Mutations in a minibinder against a phosphate-binding protein

A phenylalanine near the end of a helix was the most distinctive residue of the site, where it lay beside a methionine and among several lysines. The target was a phosphate ABC transporter substrate-binding protein from unclassified Gammaproteobacteria, possibly a single domain of it, and the binder was a 76-residue helical miniprotein. All structures and all changes in binding came from computation, not experiment.

Target sequence: MLSMLFMMSVFSVVLAEPDEEDTFYIIVNKNNSIETITIGQLSRVFTKKTKKFDNGVAALPIAQRASRSVTQLFNLRVLKKNAKQLKYYWSRKMFSGSSKPPKALSSDMEVEKFVASLQNAIGYVSQLPTSTQVKVLTVEP

Starting binder: MDAWEILRRVLEEVNRQLPEEFRGLPPIDPEAHKTEEGREAIEERIAYLRRNSPEARRLMGRLVEEVIREDEEAQQ

Predicted complex (target, then binder):
């Protein structure tokens, strides 16, 4: 009994943990001085509850289109919001003034390119970046 | 309906209730929420109304909640 459950659990774990598809990487410009970020700070930046990193530098969040699986994963794991909740959040936020949803790009490559060109940009990607002009942040709980 | 469509509908209703606040402004395209240019127009109009009309500002706040409520009911 226990051995069969263990074998089934092992098979399920292997199938339930695909490599890059179940994760994301947070990237910033190589010249940005931060090296780590908490989930909470990442959430505040991407919901524009704050406009700055902890080091006081302006933070420019860059998202991907809602149809991208990495976007859905990021929104659930970091923002704790499904698509409906996020839609309503942004509707209210945009009415309140200068805040609008982060620019949504169509691919990992577009996000890397954008972050490479702007010192204050922060984005998420589904695969490790290949550009030497960006770096990956350590994300802490 | 996405966030841009909600905002477009709010602007449409503000125009109906406060037409004086829109006098001399270009109309907002009914499909504006679908293009980058249209979304910029939505954003600019909201910013303009917030800056220039306390009445429109208050009305937009009430209307965004009304449109959200309608969208929620349509999805139930």
């Amino acid at each position: 009994m226990l051995s069969m459950l263990f074998m089934m659990s092992v098979f399920s774990v292997v199938l339930a943990e695909p490599d890059e598809e179940d994760t994301f990487y947070i990237i910033v410009n190589k010249n940005n001085s931060i090296e780590t970020i908490t989930i909470g700070q990442l959430s505040r930046v991407f919901t524009k509850k704050t406009k700055k990193f902890d080091n006081g530098v302006a933070a420019l969040p860059i998202a991907q289109r809602a149809s991208r699986s990495v976007t859905q994963l990021f929104n659930l794991r970091v923002l704790k919001k499904n698509a409906k909740q996020l839609k309503y959040y942004w509707s209210r936020k945009m009415f309140s003034g200068s805040s609008k949803p982060p620019k949504a790009l169509s691919s990992d490559m577009e996000v890397e390119k954008f972050v490479a060109s702007l010192q204050n940009a922060i984005g998420y990607v589904s695969q490790l970046p290949t550009s030497t002009q960006v770096k990956v942040l350590t994300v802490e709980p | 309906m996405d966030a841009w469509e909600i905002l477009r509908r709010v602007l449409e209703e503000v125009n109906r209730q406060l037409p004086e606040e829109f006098r001399g402004l270009p109309p907002i395209d009914p499909e504006a929420h679908k293009t980058e240019e249209g979304r910029e127009a939505i954003e600019e109009r909201i910013a303009y109304l917030r800056r220039n009309s306390p009445e429109a500002r208050r009305l937009m706040g009430r209307l965004v909640e009304e449109v959200i409520r309608e969208d929620e009911e349509a999805q139930q």

The phenylalanine, Phe95, belonged to a target helix that also presented Lys84, Lys87, Tyr88, Trp90, Ser91, Arg92, Met94 and Ser96, followed by a loop bearing Gly97, Lys100, Pro101 and Lys103. Below, residues numbered 84 or higher are the target's, and lower numbers are the binder's unless stated otherwise. Each design was made from, and compared with, the best one so far, called the baseline.

1. I6R was predicted to make binding much weaker. Ile6, in binder helix 1, had rested against the target's Lys87, Tyr88 and Ser91, whereas the arginine variant could not be placed reliably. A positive charge beside Lys87 probably suited this patch less well than a nonpolar side chain. The baseline was unchanged.

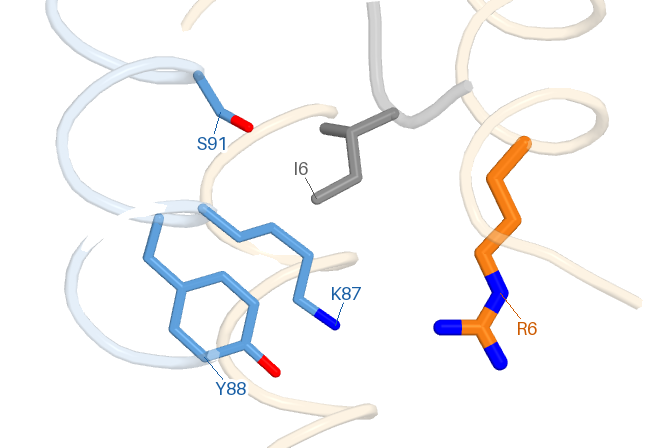
I6R, overlaid on the earlier design's pose, is shown near Lys87, Tyr88 and Ser91, with the old side chain gray, the new one orange and target residues blue. Each close-up shows one of several predicted models, with close polar atoms joined by dashes; the description keeps to bonds found in a majority of the models.

2. In the model, A3S, D71S and Q75H together appeared to compromise binding severely, leaving no dependable pose. Ala3 in helix 1 and Gln75 in helix 3 had only grazed the target. Asp71, also in helix 3, had formed a salt bridge with Lys87 while hydrogen bonding to Tyr88 and packing against it. Losing that carboxylate was a plausible cause, though it was not tested alone. The design was discarded.

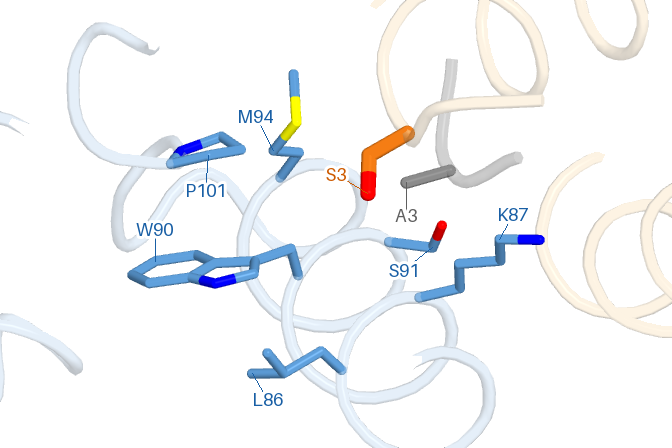
A3S is shown with target residues including Lys87, Trp90 and Ser91.

3. Under D71E and Q75F, the predicted affinity moved downward, and the binder's position was again uncertain. Glutamate preserved the charge of Asp71, but its extra carbon may have spoiled the fit to Lys87 and Tyr88. The bulky Phe75, replacing a glutamine that skimmed Lys84, Lys87 and Tyr88, could also have contributed. Neither mutation was kept.

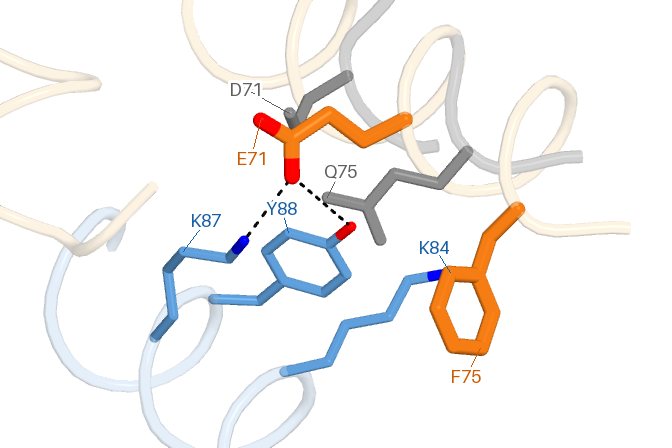
D71E and Q75F are shown with the target's Lys84, Lys87 and Tyr88.

4. L7M and E43A made the modelled binding stronger. In helix 1, Met7 retained the leucine's contacts with Ser91 and Met94 and also reached Phe95, as a flexible, unbranched side chain might. In helix 2, Ala43 gave up the glutamate's salt bridge to Lys100. Ala3 gained packing on Trp90 and Trp4 on Lys100 and Pro101, while Ile6 and Val64 drew away from Ser91. The added nonpolar contact may have outweighed these losses. This design became the baseline.

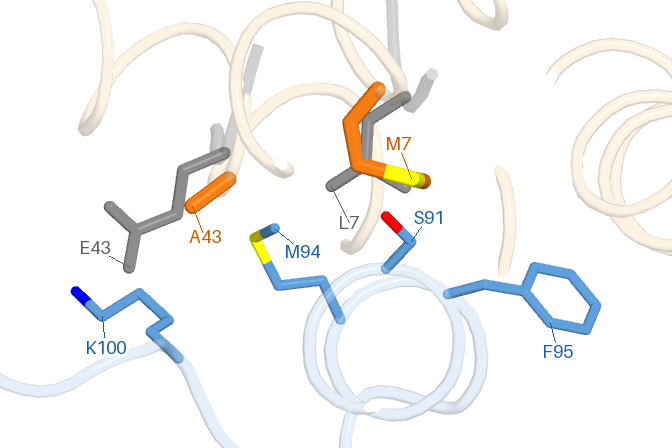
L7M and E43A are shown with the target's Ser91, Met94, Phe95 and Lys100.

5. Computationally, R50L, E65N and I68V appeared to impair binding greatly, and no credible complex emerged. Arg50 in helix 2 had donated hydrogen bonds to the backbone of Phe95 and Ser96, which leucine cannot do. In helix 3, Glu65 had paired with Arg92, and Ile68 had lain against Tyr88 and Arg92. Any of these contacts could have mattered, and the baseline stood.

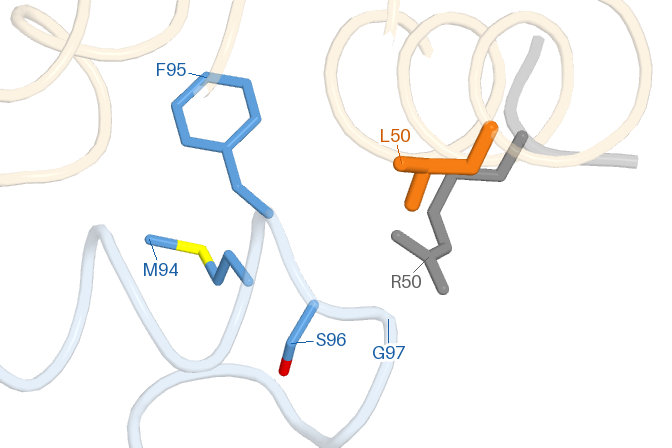
R50L is shown with the target's Met94, Phe95, Ser96 and Gly97.

6. With W4Y, E31S and V67F, the expected affinity rose. Tyr4 in helix 1 kept the tryptophan's packing on Met94 and Pro101 but not on Lys100, and Arg50 lost its hydrogen bond to Ser96. Loop position 31 and helix 3 position 67 had no persistent target contact before or after. The contacts therefore did not explain the gain. All three mutations were carried forward.

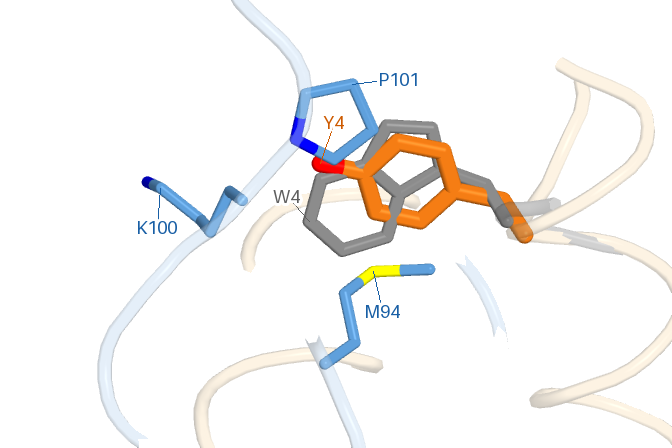
W4Y is shown with the target's Met94, Lys100 and Pro101.

7. E40F, E65K and E72A made predicted binding far weaker, with no trustworthy pose. Glu40 in helix 2 had formed a salt bridge with Lys100, and Glu65 with Arg92, while Glu72 in helix 3 had packed on Tyr88 and made a backbone hydrogen bond with it. Removing these acids and putting a lysine opposite Arg92 probably worked against so basic a surface. The design was dropped.

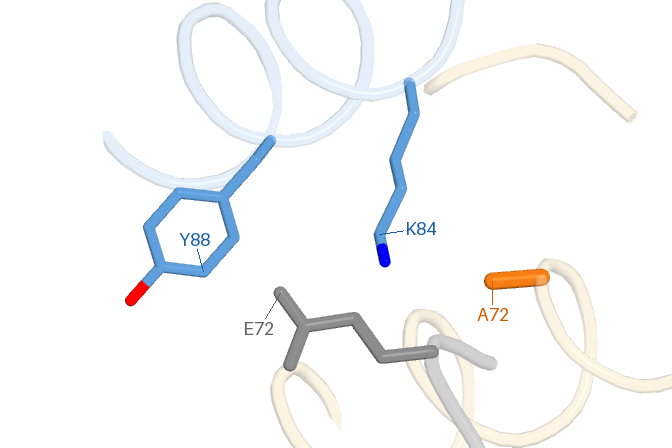
E72A is shown with the target's Lys84 and Tyr88.

8. According to the calculations, A3R and D71E appeared to undermine binding heavily, and the complex could not be modelled with confidence. Ala3 had fitted against Lys87, Trp90 and Ser91, where arginine would add both bulk and a repelling charge. Glu71 again lengthened the acid that had engaged Lys87 and Tyr88. Their effects could not be separated, and neither was retained.

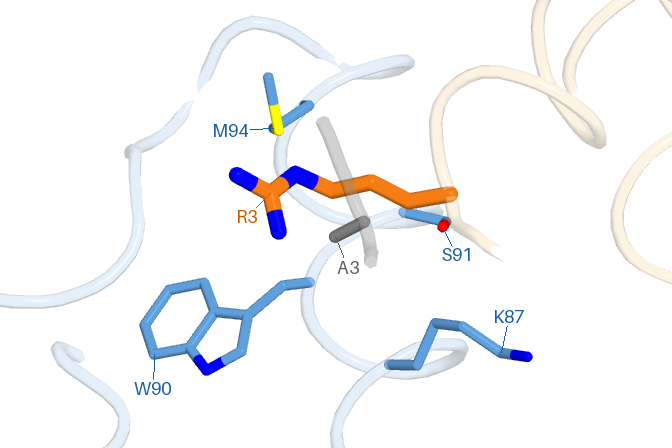
A3R is shown with the target's Lys87, Trp90, Ser91 and Met94.

9. Under E12A, F22N and A43E, the computed affinity moved upward. Restoring Glu43 recovered the packing and salt bridge with Lys100, which alanine had hardly reached, and Arg50 regained its hydrogen bond to Ser96. Position 12 in helix 1 and loop position 22 had no lasting target contact in either form. The salt bridge was the most visible explanation, suggesting that design 4 had improved despite E43A, although neither design isolated this position. This became the new baseline.

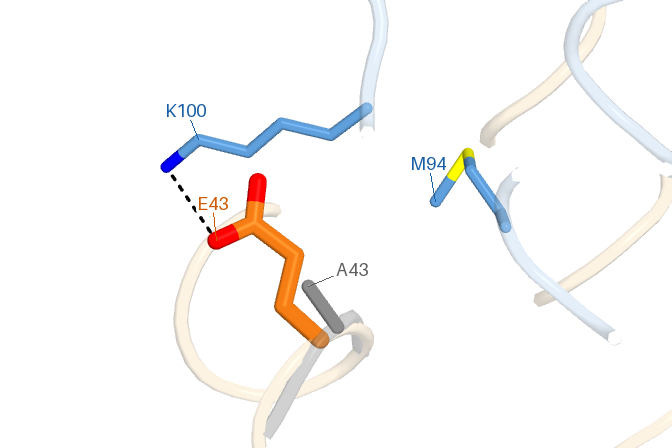
A43E is shown with the target's Met94 and Lys100.

10. M1E and I6T weakened the modelled binding. Glu1, at the binder's N-terminus, only brushed the target's Arg65. Thr6 lost the isoleucine's packing on Lys87 and Tyr88, perhaps because it was too short and polar. Helix 3 gained contacts around Lys84, Lys87 and Tyr88, but Val64 left Phe95, Ile68 left Arg92, and the bond from Arg50 to Ser96 disappeared. The baseline was retained.

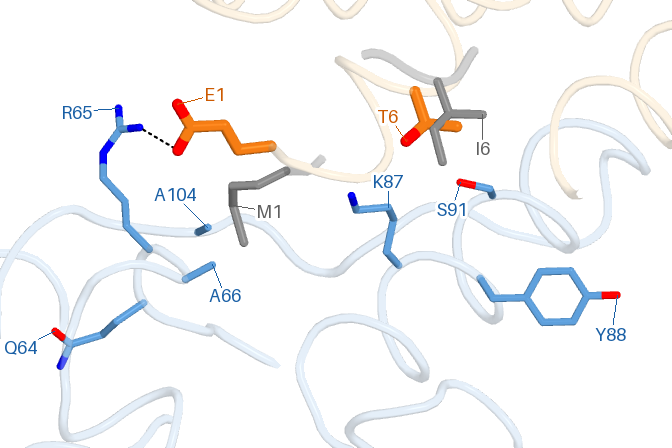
I6T and M1E are shown with target residues including Arg65, Lys87, Tyr88 and Ser91.

11. In the prediction, A3P and G61R appeared to compromise binding badly. Pro3 kept contact with Trp90 but exchanged Ser91 for Lys87. Arg61 in helix 3 made no stable contact where glycine had just reached Phe95. Although Val10 and Ile46 gained packing on Phe95, Arg50 lost its backbone hydrogen bonds, and Glu36 in helix 2 lost a salt bridge to Lys103. These indirect losses suggested that the binder had shifted, and the design was set aside.

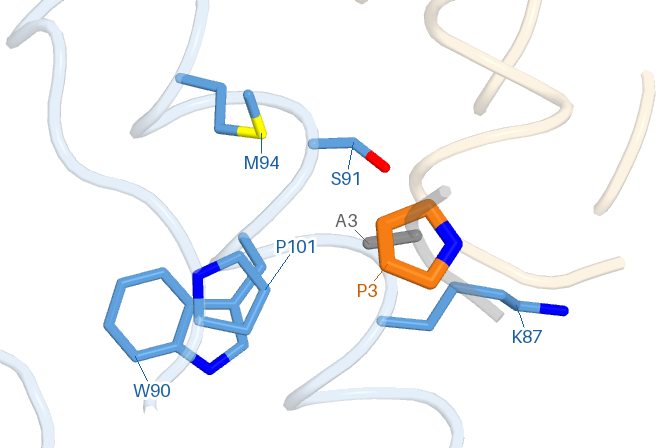
A3P is shown with target residues including Lys87, Trp90 and Ser91.

12. With D2P and I46V, the predicted affinity fell steeply. Pro2, just before helix 1, packed on Lys87 but removed a negative charge near it. In helix 2, Val46 was one carbon smaller than isoleucine and no longer packed firmly on Met94. Met7 also lost Ser91, and Arg50 its bond to Ser96. Looser packing around Met94 may have contributed. Neither mutation was adopted.

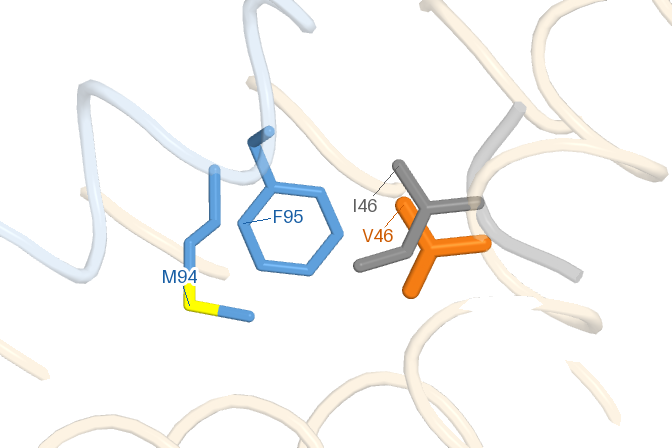
I46V is shown with the target's Met94 and Phe95.

13. E36Y and R50Y were expected to make binding much weaker. Tyr36 lost the salt bridge to Lys103 and found no replacement. Tyr50 lay against Phe95 and Ser96 without the arginine's hydrogen bonds to their backbone. Carbonyls at the end of a helix generally favor a positively charged donor, and the added packing, including that of Ile46 on Phe95, apparently did not make up for the lost polar contacts. The baseline stayed in place.

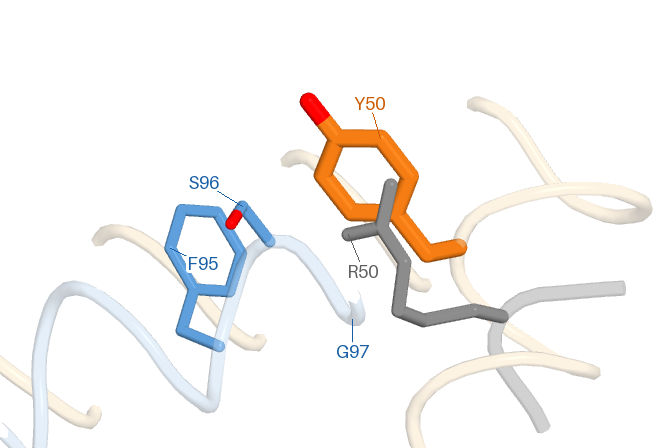
R50Y is shown with the target's Phe95, Ser96 and Gly97.

14. As modelled, A3L and E36M appeared to reduce binding. Leu3 kept Trp90 and Ser91 and extended to Pro101, but Tyr4 lost Met94 and Pro101, and Met7 lost Ser91. The larger residue may thus have displaced its neighbors in helix 1. Met36 also forfeited the salt bridge to Lys103. New packing by Val10, Glu43 and Ile46 around Met94 and Phe95 did not compensate, and the design was not pursued.

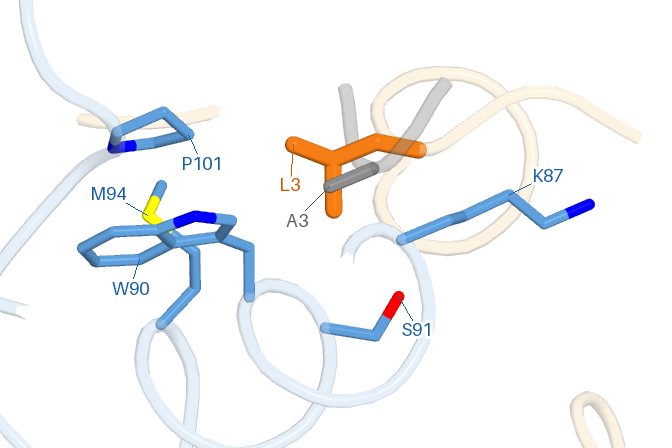
A3L is shown with target residues including Trp90, Ser91 and Pro101.

15. Under E43I, G61E and I68L, the computed affinity dropped sharply. Ile43 still touched Lys100 but could not pair with its charge, Glu61 packed on Phe95, and Leu68 kept Tyr88 while trading Arg92 for Lys87. Glu72 gained a salt bridge to Lys84, yet both Met7 and Ile46 came away from Met94. Because design 4 had tolerated losing Glu43, the disturbed packing seemed a likelier cause than the missing charge alone. The mutations were discarded.

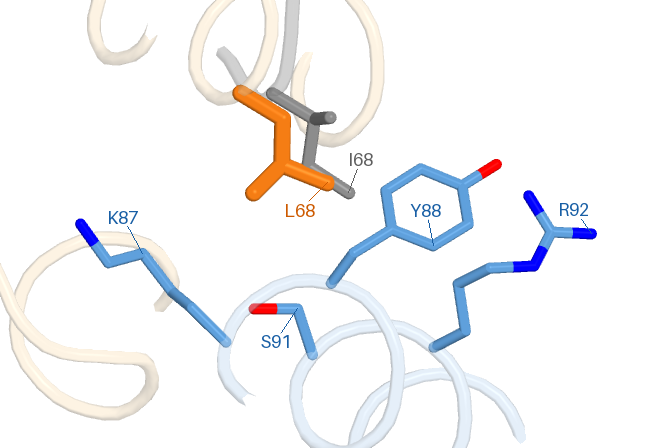
I68L is shown with the target's Lys87, Tyr88, Ser91 and Arg92.

16. I46W on its own made predicted binding far weaker. Ile46 had packed on Met94, and the tryptophan variant had no well-defined pose. The indole ring was probably too large for the space. Taken with the valine in design 12, this suggested a narrow size preference at the position. Ile46 was kept.

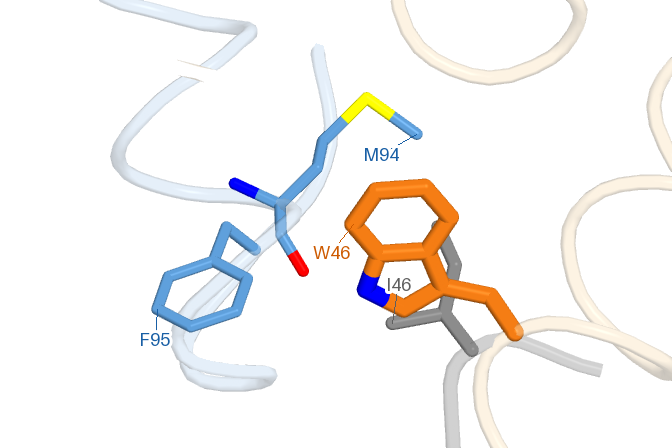
I46W is shown with the target's Met94 and Phe95.

17. In the computation, I6M and E72D appeared to boost binding. Met6 touched Lys87 and Tyr88 more lightly than isoleucine had, but unlike the arginine and threonine tried there it remained nonpolar. Asp72 preserved the packing and backbone hydrogen bond with Tyr88 and added a salt bridge to Lys84. That pairing was a plausible source of the gain, though it was not isolated. Both mutations entered the baseline.

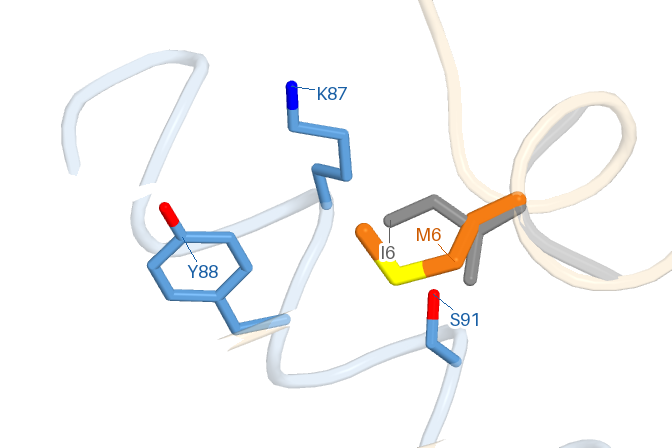
I6M is shown with the target's Lys87, Tyr88 and Ser91.

18. With Y4A and I68N, the modelled affinity declined greatly. Ala4 could not reach Met94 and Pro101 as the tyrosine ring had. Asn68 stayed on Tyr88 and hydrogen bonded to Ser91 but lost Arg92. Gln75 gained packing on Lys84, while Asp71 and Asp72 both lost their hydrogen bonds to Tyr88. The design probably suffered from thinner nonpolar packing in both helices, and the baseline was unchanged.

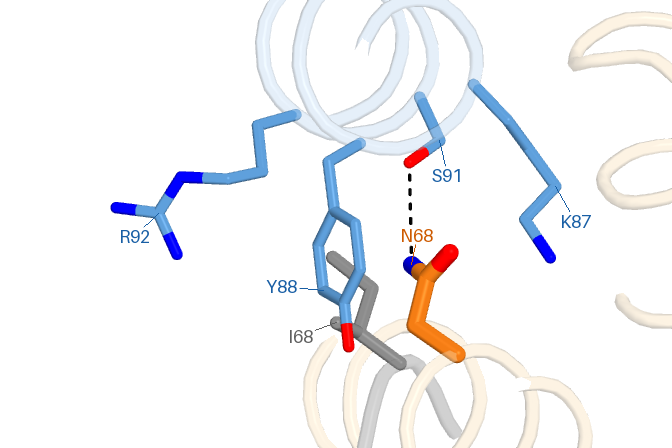
I68N is shown with the target's Lys87, Tyr88, Ser91 and Arg92.

19. V64L was predicted to make binding stronger. In helix 3, Leu64 kept the valine's contacts with Ser91 and Phe95 and also reached Arg92, while Gln75 settled against Lys84. As the only mutation, it accounted for the gain, probably through its longer reach and perhaps through leucine's greater preference for helices. It was carried forward.

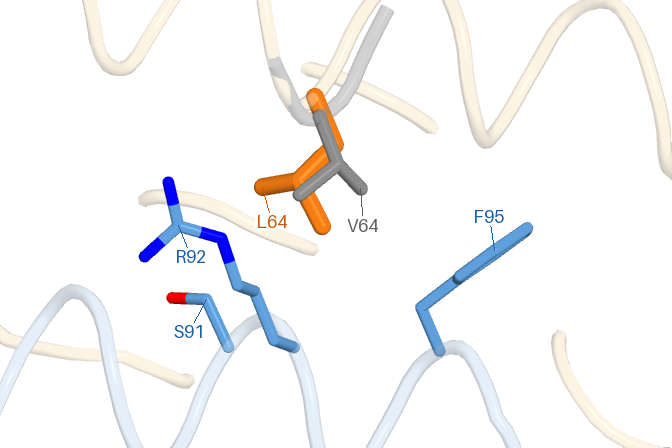
V64L is shown with the target's Ser91, Arg92 and Phe95.

Design 19 was the best overall, with a confidently modelled interface and predicted binding far stronger than at the start. It carried W4Y, I6M, L7M, E12A, F22N, E31S, V64L, V67F and E72D, with position 43 returned to glutamate.

Final binder: MDAYEMMRRVLAEVNRQLPEENRGLPPIDPSAHKTEEGREAIEERIAYLRRNSPEARRLMGRLLEEFIREDDEAQQ

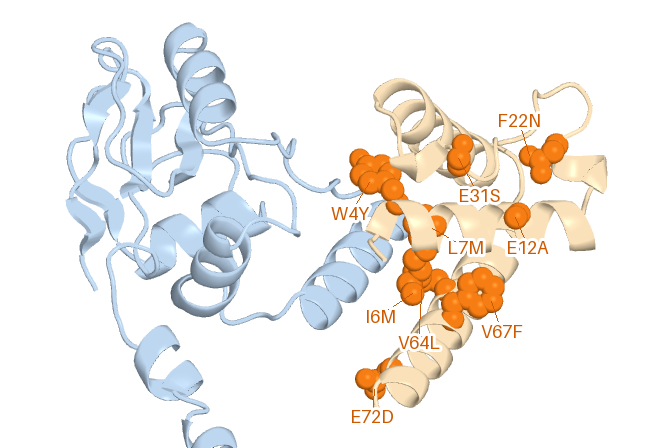
The whole final complex is shown with the target pale blue, the binder pale orange and the side chains that differ from the start as orange spheres.

The predictions favored a closely fitted nonpolar center. The target's Met94 and Phe95 were covered by the binder's Met7, Ile46, Met60 and Leu64, with an aromatic residue at position 4 spanning Met94 and Pro101. They also favored a small alanine at position 3 against Trp90, a sizeable nonpolar side chain at position 6 against Lys87 and Tyr88, and isoleucine at position 68 against Tyr88 and Arg92.

Around this center, the favored designs matched the target's positive charges with acids: Asp72 with Lys84, Asp71 with Lys87, Glu65 with Arg92, Glu43 with Lys100 and Glu36 with Lys103. Arg50 was a useful basic residue among them, donating a hydrogen bond to the backbone of Phe95. Many of these preferences were inferred from mutations made in combination. With that caution, the predictions argued against arginine near Lys87, replacing Ala3, Arg50 or Ile68, resizing Ile46, lengthening Asp71, and stripping acids from the rim of the interface.